Engineer: The target is a surface-adhesin E family protein from Oxalobacteraceae.

Target sequence: MSTFFRHGAILCLALHALAAHAETAAPQTVDSLYERGQHELTANWRPLGKLHNAAVFVHHDVKKLDKDRVAVWRHYEYPYPEYFEKENAYLSARERVVVDCKTARVGVSDSSFYSGRFASGAIVGENKSVSLDMNVARPDSLEEQIVKSVCISKPRSKPVPKAKPAKAAEEKKAP

Starting minibinder: MTEEEFDEIYEKNFEDWFKHNKPKVENSTEEELEKFLKHAKLFIKWYENQYEEAKELGVFSPLPR

Backbone model:
């Protein structure tokens, strides 16, 4: 490959980088960020919904914590800055959401706030919950949608005892 | 995009921010009003920085003559 061809490829890559920077410098809305996030976040993220001030995504990976609880990551994109501790501006955030599937309660165990979009730039703030505060997901909220999507009930039966089950009738109460 | 189109999106974002962040007239303290005004200034400063960055990156279309 001649030196001329490599310089041509470098110039093409530089022009594409400049065009990408110009596009990302344009002002954003919740709608534009919701569309962009479907392509700029990895395929492991799915659109969840829109708030007045944020486009919201949720990670496909659901981590089982124990019998009743799961964790999933939530991502926010803001069309204008939000502020951590008065003046530390951020444009995106990620939260580890803990869901209690038995009670339909949600809480946030971890938060990170990013100066740039799509978790770019510097982390300008972090929180870890010392004591997880969990609240019932409100009807018609994005939290309720998370609960419904990550909390899948399966039928359960009692373990079959090695002796004759005198209590098999309890397993048949529901059907 | 034009400078006018850029400003229209900013103005819409500011109106949304104002609507959801304006203090309630009946119950605002001076501290709440000062915080609101500080954040309004930060919003305007952020807009000015975004405008200058967009100008430097060649986002704006030339106006026809």
């Amino acid at each position: 490959m001649s030196t001329f061809f490599r310089h041509g490829a470098i110039l093409c890559l530089a022009l594409h980088a400049l065009a990408a920077h110009a596009e990302t410098a344009a002002p954003q809305t919740v709608d534009s960020l919701y569309e962009r996030g479907q392509h700029e976040l990895t395929a492991n993220w799915r659109p969840l919904g829109k708030l007045h001030n944020a486009a919201v995504f949720v990670h496909h990976d659901v981590k089982k914590l124990d019998k009743d609880r799961v964790a999933v990551w939530r991502h926010y994109e803001y069309p204008y800055p939000e502020y951590f501790e008065k003046e530390n501006a951020y444009l995106s955030a990620r939260e580890r959401v803990v869901v209690d599937c038995k009670t339909a309660r949600v809480g946030v165990s971890d938060s990170s706030f990013y100066s740039g979009r799509f978790a770019s730039g510097a982390i300008v703030g972090e929180n870890k919950s010392v004591s997880l505060d969990m609240n019932v997901a409100r009807p018609d909220s994005l939290e309720e949608q998370i609960v419904k999507s990550v909390c899948i009930s399966k039928p359960r039966s009692k373990p079959v005892p090695k002796a004759k089950p005198a209590k098999a009738a309890e397993e048949k109460k529901a059907p | 995009m034009t400078e006018e189109e850029f400003d229209e999106i900013y103005e819409k974002n500011f109106e949304d921010w104002f609507k959801h962040n304006k203090p309630k007239v009946e119950n605002s303290t001076e501290e709440e009003l000062e915080k609101f005004l500080k954040h309004a200034k930060l919003f305007i400063k952020w807009y000015e920085n975004q405008y200058e960055e967009a100008k430097e990156l060649g986002v704006f279309s030339p106006l026809p003559r």

Analyst: Every structure and binding outcome here is a prediction, with no experimental measurement behind it.

Engineer: What happens with binder leucine 57 to serine?

Analyst: Predicted affinity is about unchanged, so the starting design remains the incumbent. Leu57, in the binder's second helix, rests against target His21 and Ala22, whereas the small serine only grazes His21. The pose shifts, and binder Asp16 and His20 lose their hydrogen bonds to target His52, while binder Ile9 reaches target Thr29. The leucine seems dispensable.

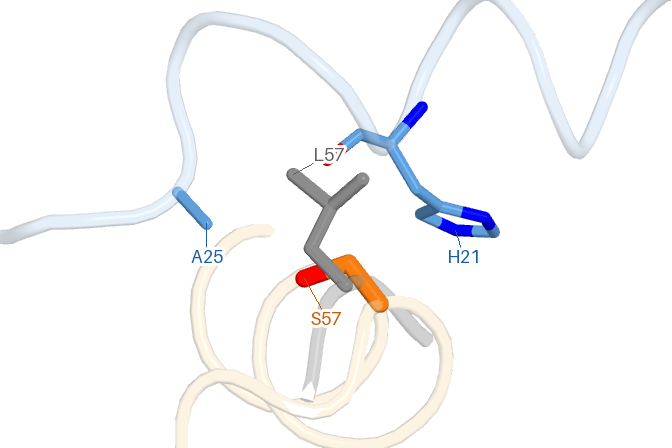
Leucine 57 to serine near target His21 and Ala25, with the old side chain gray, the new one orange and target residues blue. These views use one predicted model apiece and draw its polar contacts as dashes; the discussion ignores those that don't recur across predictions.

Engineer: And binder leucine 42 to valine?

Analyst: Predicted affinity falls. Leu42, also in the second helix, lies against target Tyr83, and the valine variant has no reliable pose. The shorter side chain may fail to reach that ring, and its branching near the backbone suits a helix less well.

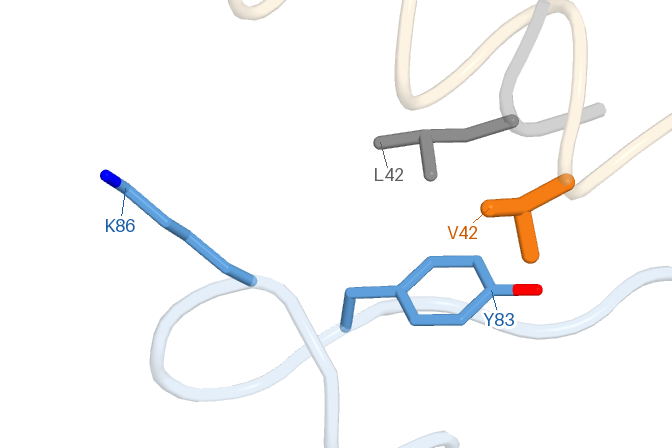
Leucine 42 to valine, with target Tyr83 and Lys86.

Engineer: What about binder tryptophan 46 to phenylalanine?

Analyst: This variant is more likely to bind, by the model, and becomes the incumbent. Trp46, one helical turn further on, touches target Tyr80 and Pro81; phenylalanine touches Pro81 and Leu91. Binder Gln50 also gains hydrogen bonds to the backbone of target Ala25 and Ala26, and meets Pro27. The smaller ring may let the helix settle more closely.

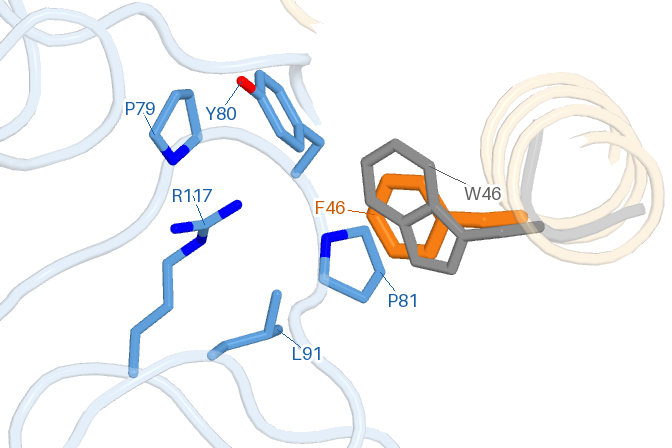
Tryptophan 46 to phenylalanine, with target Pro79, Tyr80, Pro81, Leu91 and Arg117.

Engineer: How does binder lysine 35 to phenylalanine fare?

Analyst: Predicted affinity rises, and the replacement is kept. Lys35, early in the second helix, has no lasting target contact, but phenylalanine lies against target Lys86. Binder His39 now packs there too, and binder Tyr47 meets target Tyr80, although binder Lys38 loses its packing on target Glu87. Plausibly, a ring that can cover the hydrocarbon stem of Lys86 suits it better than another positive charge.

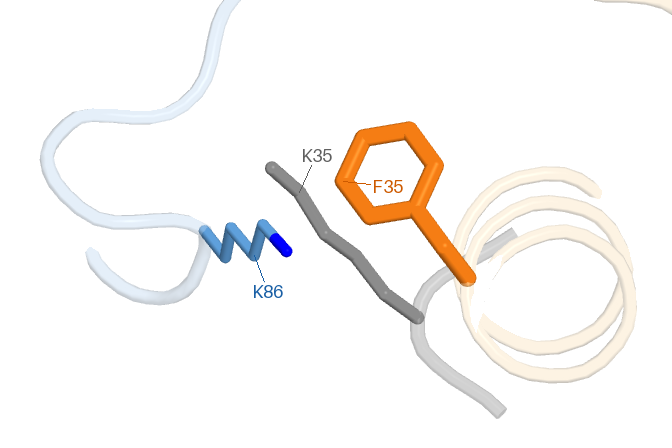
Lysine 35 to phenylalanine, with target Lys86.

Engineer: What does binder phenylalanine 43 to tyrosine do?

Analyst: It makes binding far less likely, by the model. Phe43, midway along the second helix, sits against target Tyr80, and with tyrosine no convincing pose emerges. The only addition is a hydroxyl, which may lack room or a hydrogen-bond partner.

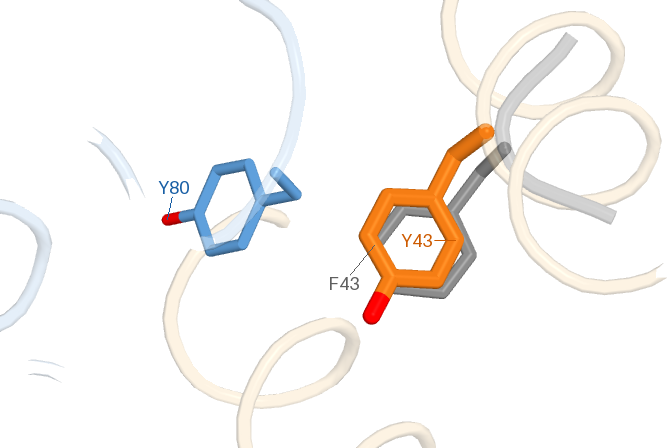
Phenylalanine 43 to tyrosine, with target Tyr80.

Engineer: Suppose binder tryptophan 17 to leucine comes with histidine 39 to lysine?

Analyst: Predicted affinity falls sharply. In the first helix, Leu17 keeps the tryptophan's contact with target Tyr80 and adds a backbone hydrogen bond to it. Lys39 still touches target Tyr83 but loses the histidine's packing and backbone hydrogen bond at target Lys86. The pose moves, and binder Tyr47 loses its Tyr80 contact and binder Gln50 its hydrogen bonds to the target backbone. This variant cannot separate the two replacements' effects.

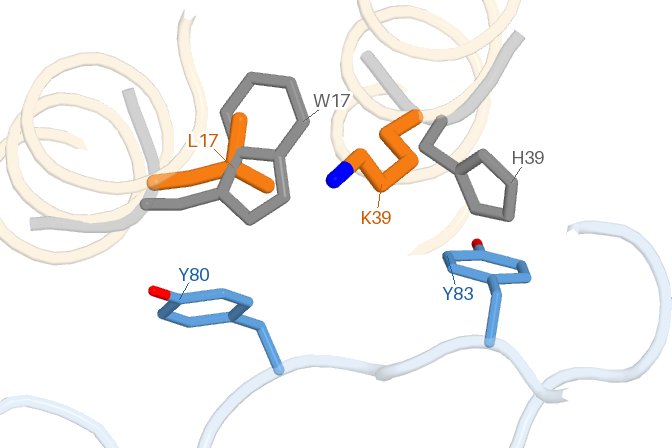
Tryptophan 17 to leucine and histidine 39 to lysine, with target Tyr80 and Tyr83.

Engineer: And binder phenylalanine 43 to leucine?

Analyst: The model finds this less likely to bind than the incumbent. Leucine still meets target Tyr80, but packing is lost between binder Asp16 and target His52, and between binder His39 and target Lys86. Being nonpolar appears insufficient here; the flat ring's shape may matter.

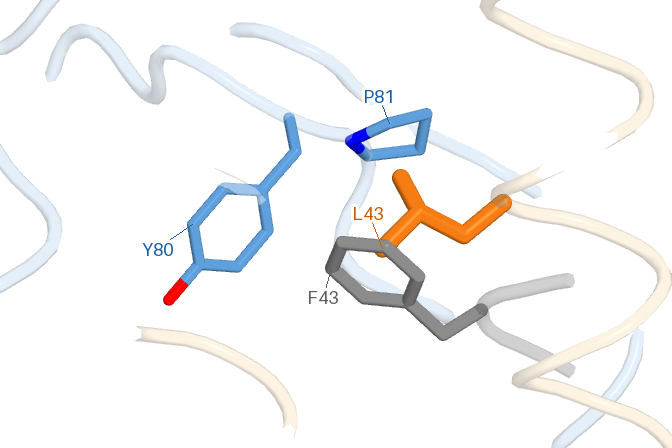
Phenylalanine 43 to leucine, with target Tyr80 and Pro81.

Engineer: What comes of binder aspartate 16 to threonine?

Analyst: A fall in predicted affinity. Asp16, in the first helix, hydrogen-bonds to target His52 and Tyr80 and packs against His52. Threonine retains only the packing, the pose shifts, and binder Tyr47 leaves target Tyr80. It may offer too little in exchange for the lost bonds.

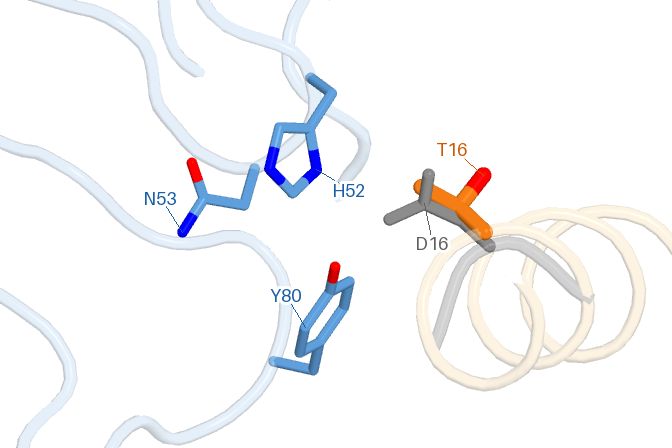
Aspartate 16 to threonine, with target His52, Asn53 and Tyr80.

Engineer: How about binder phenylalanine 43 to glutamine?

Analyst: Predicted affinity drops. Glutamine keeps the contact with target Tyr80 and adds a hydrogen bond to the backbone of target Pro81. However, binder Ile9 and Tyr47 lose target Thr29 and Tyr80, respectively, and binder Gln50 loses its bond to target Ala26. The new polar link apparently cannot make up for the ring.

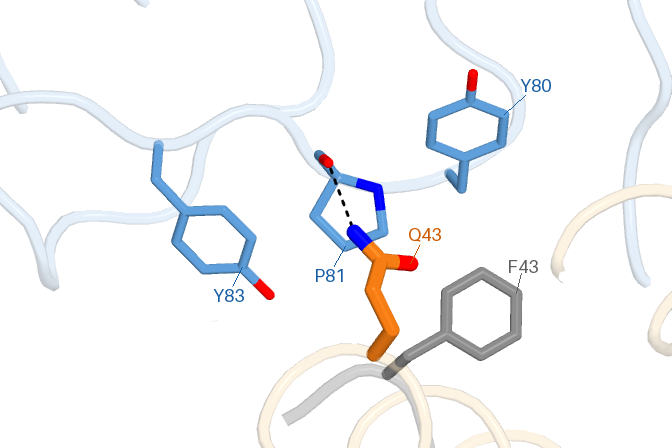
Phenylalanine 43 to glutamine, with target Tyr80, Pro81 and Tyr83.

Engineer: What if binder aspartate 16 to isoleucine accompanies leucine 57 to lysine?

Analyst: The pair is more likely to bind, by the model, and both replacements enter the incumbent. Ile16 packs against target His52 without the aspartate's hydrogen bonds. Lys57 gives up the leucine's contact with target His21, and binder His39 loses its packing on target Lys86.

These contacts do not explain the gain. Isoleucine might cover the histidine ring better than threonine, or lysine might suit an exposed site, but neither can be credited alone.

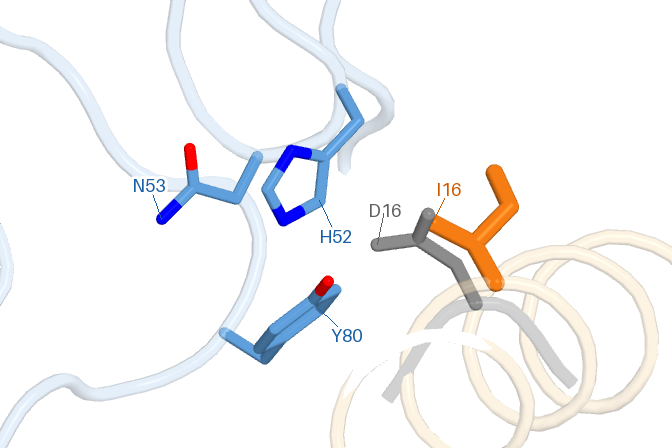
Aspartate 16 to isoleucine, with target His52, Asn53 and Tyr80.

Engineer: And binder tryptophan 17 to leucine by itself?

Analyst: Predicted affinity falls steeply. Trp17 lies against target Tyr80, and with leucine the model cannot place the binder with confidence. The broad indole ring probably supplies a surface that leucine cannot match.

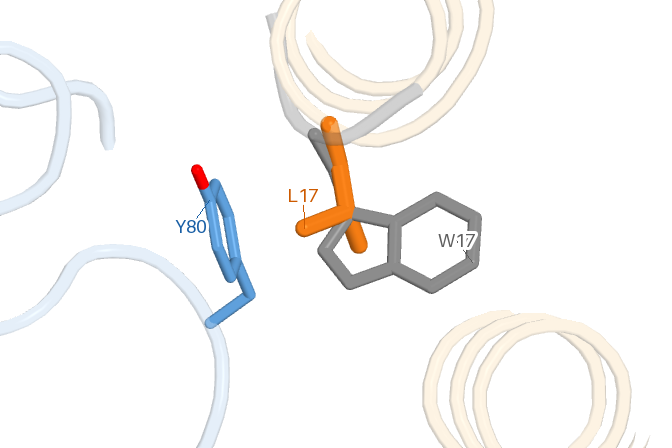
Tryptophan 17 to leucine, overlaid on the incumbent's pose, with target Tyr80.

Engineer: What follows from binder tyrosine 47 to tryptophan?

Analyst: Binding becomes much less likely, by the model. Tyr47 meets target Tyr80 from the second helix, while the tryptophan variant has no dependable pose. Its larger ring system may crowd a spot already shared by several aromatic side chains.

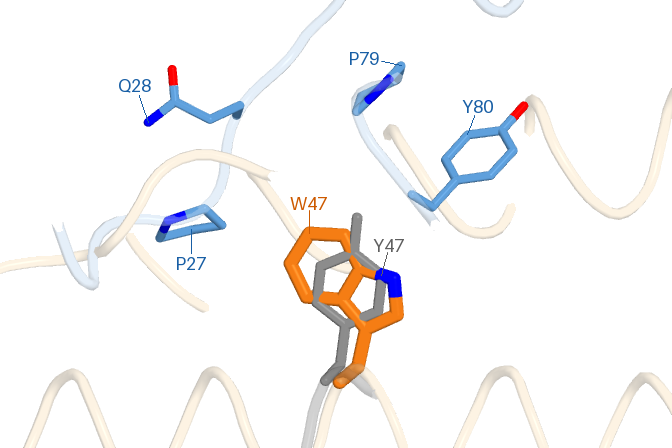
Tyrosine 47 to tryptophan, overlaid on the incumbent's pose, with target Pro27, Gln28, Pro79 and Tyr80.

Engineer: How does binder phenylalanine 43 to histidine fare with lysine 57 to glutamate?

Analyst: Predicted affinity falls a long way. His43 keeps target Tyr80 and adds packing and a backbone hydrogen bond at target Pro81. Glu57 just brushes target Ala25, where lysine has no steady partner. The pose shifts, and binder Ile9, Tyr47 and Gln50 lose the same contacts as with glutamine 43. That echo suggests trouble at position 43, though the glutamate may contribute.

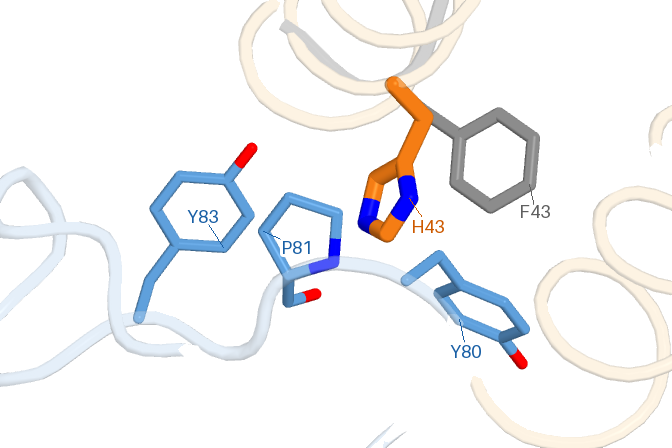
Phenylalanine 43 to histidine, with target Tyr80, Pro81 and Tyr83.

Engineer: And binder glutamine 50 to leucine?

Analyst: Predicted affinity rises, making this the incumbent. Gln50, in the second helix, hydrogen-bonds to the backbone of target Ala26 and touches Pro27. In a shifted pose, leucine forgoes the bond and nestles against target Ala25 and Pro27. These nonpolar side chains probably suit a hydrocarbon partner better than an amide, which must shed water to bind.

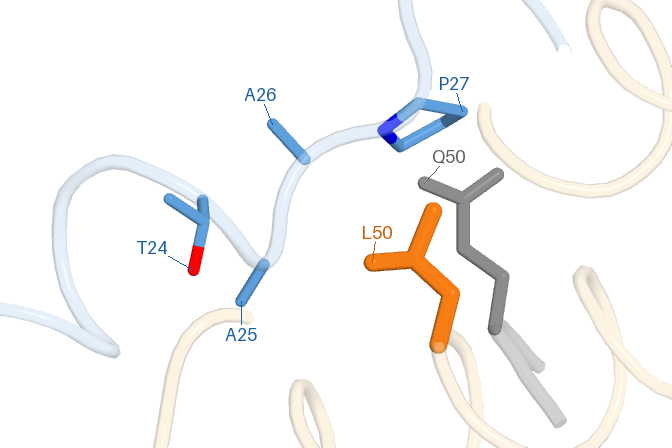
Glutamine 50 to leucine, with target Thr24, Ala25, Ala26 and Pro27.

Engineer: What does binder tryptophan 17 to leucine do on this background?

Analyst: The variant is far less likely to bind, by the model. Trp17 still rests on target Tyr80 in the incumbent, and leucine again leaves no trustworthy pose. Leu50 apparently cannot compensate.

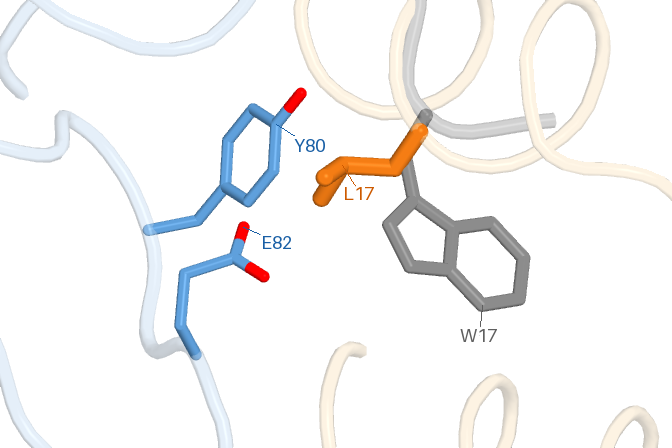
Tryptophan 17 to leucine, overlaid on the incumbent's pose, with target Tyr80 and Glu82.

Engineer: What about binder glutamate 32 to aspartate?

Analyst: Predicted affinity holds roughly level, and the incumbent stays. The pose shifts, but neither residue makes a lasting target contact from this site in the second helix. Shortening the side chain while keeping its charge seems to matter little.

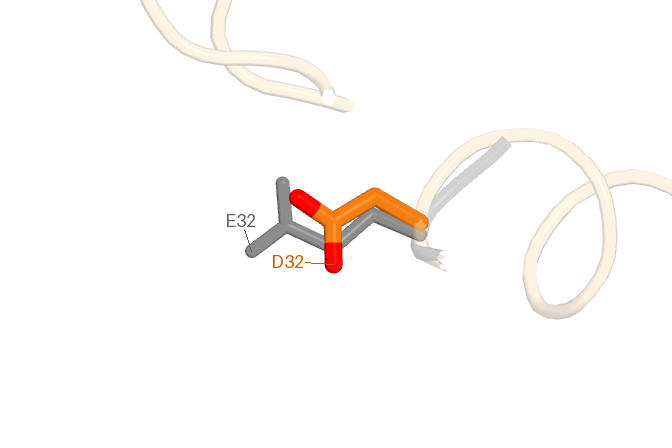
Glutamate 32 to aspartate, with no target residue near enough to draw.

Engineer: And binder tryptophan 17 to leucine together with histidine 20 to tyrosine?

Analyst: There is a large fall in predicted affinity. Leu17 still touches target Tyr80, and Tyr20, in the first helix, takes over the histidine's contact with target His52. Yet the pose moves, breaking binder Lys38's salt bridge with target Glu87 and binder His39's bond to the target Lys86 backbone. Leu17 alone produces large falls, so this says little about Tyr20.

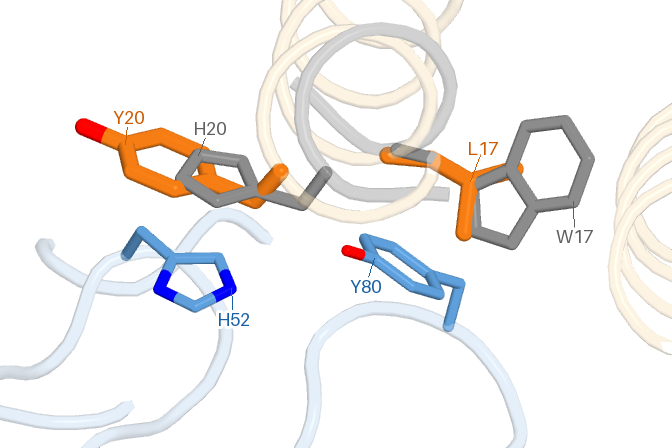
Tryptophan 17 to leucine and histidine 20 to tyrosine, with target His52 and Tyr80.

Engineer: Which design is best overall?

Analyst: The incumbent carrying Ile16, Phe35, Phe46, Leu50 and Lys57. Its predicted affinity is far above the starting design's, and its interface is modelled with confidence.

Final minibinder: MTEEEFDEIYEKNFEIWFKHNKPKVENSTEEELEFFLKHAKLFIKFYENLYEEAKEKGVFSPLPR

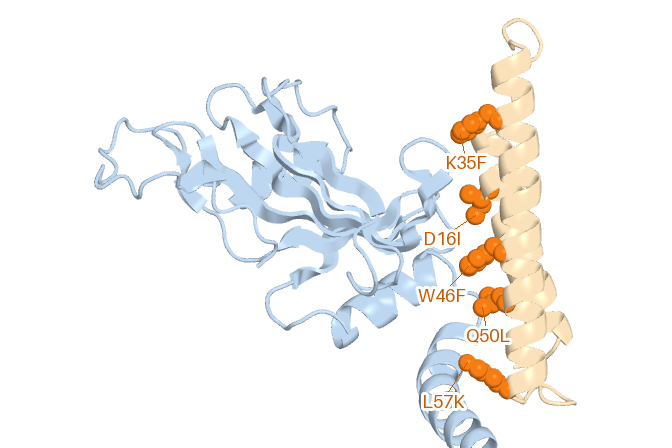
The final complex, with the target pale blue, the binder pale orange and the replaced side chains as orange spheres.

Engineer: What does this target want from a binder?

Analyst: The predictions favor a close aromatic fit around target Tyr80, made by binder Trp17, Phe43, Phe46 and Tyr47, with binder Leu42 against target Tyr83. They also favor nonpolar cover for target Pro27, from binder Met1, Phe6, Ile9 and Leu50.

Polar links remain from binder Asn13 and His39 to the backbone of target Gln28 and Lys86, respectively, and from binder Lys38 to target Glu87, though none is tested alone. Binder Ile16 and His20 pack against target His52, where hydrogen bonds appear optional. Phenylalanine is favored over lysine at binder position 35, although its contact with target Lys86 does not persist in the final model. Binder positions 32 and 57 seem more tolerant.

In the binder, the predictions argue against shrinking Trp17 or Leu42, enlarging Tyr47, restoring tryptophan at 46, putting threonine at 16 or replacing Phe43, even with a side chain that gains a hydrogen bond.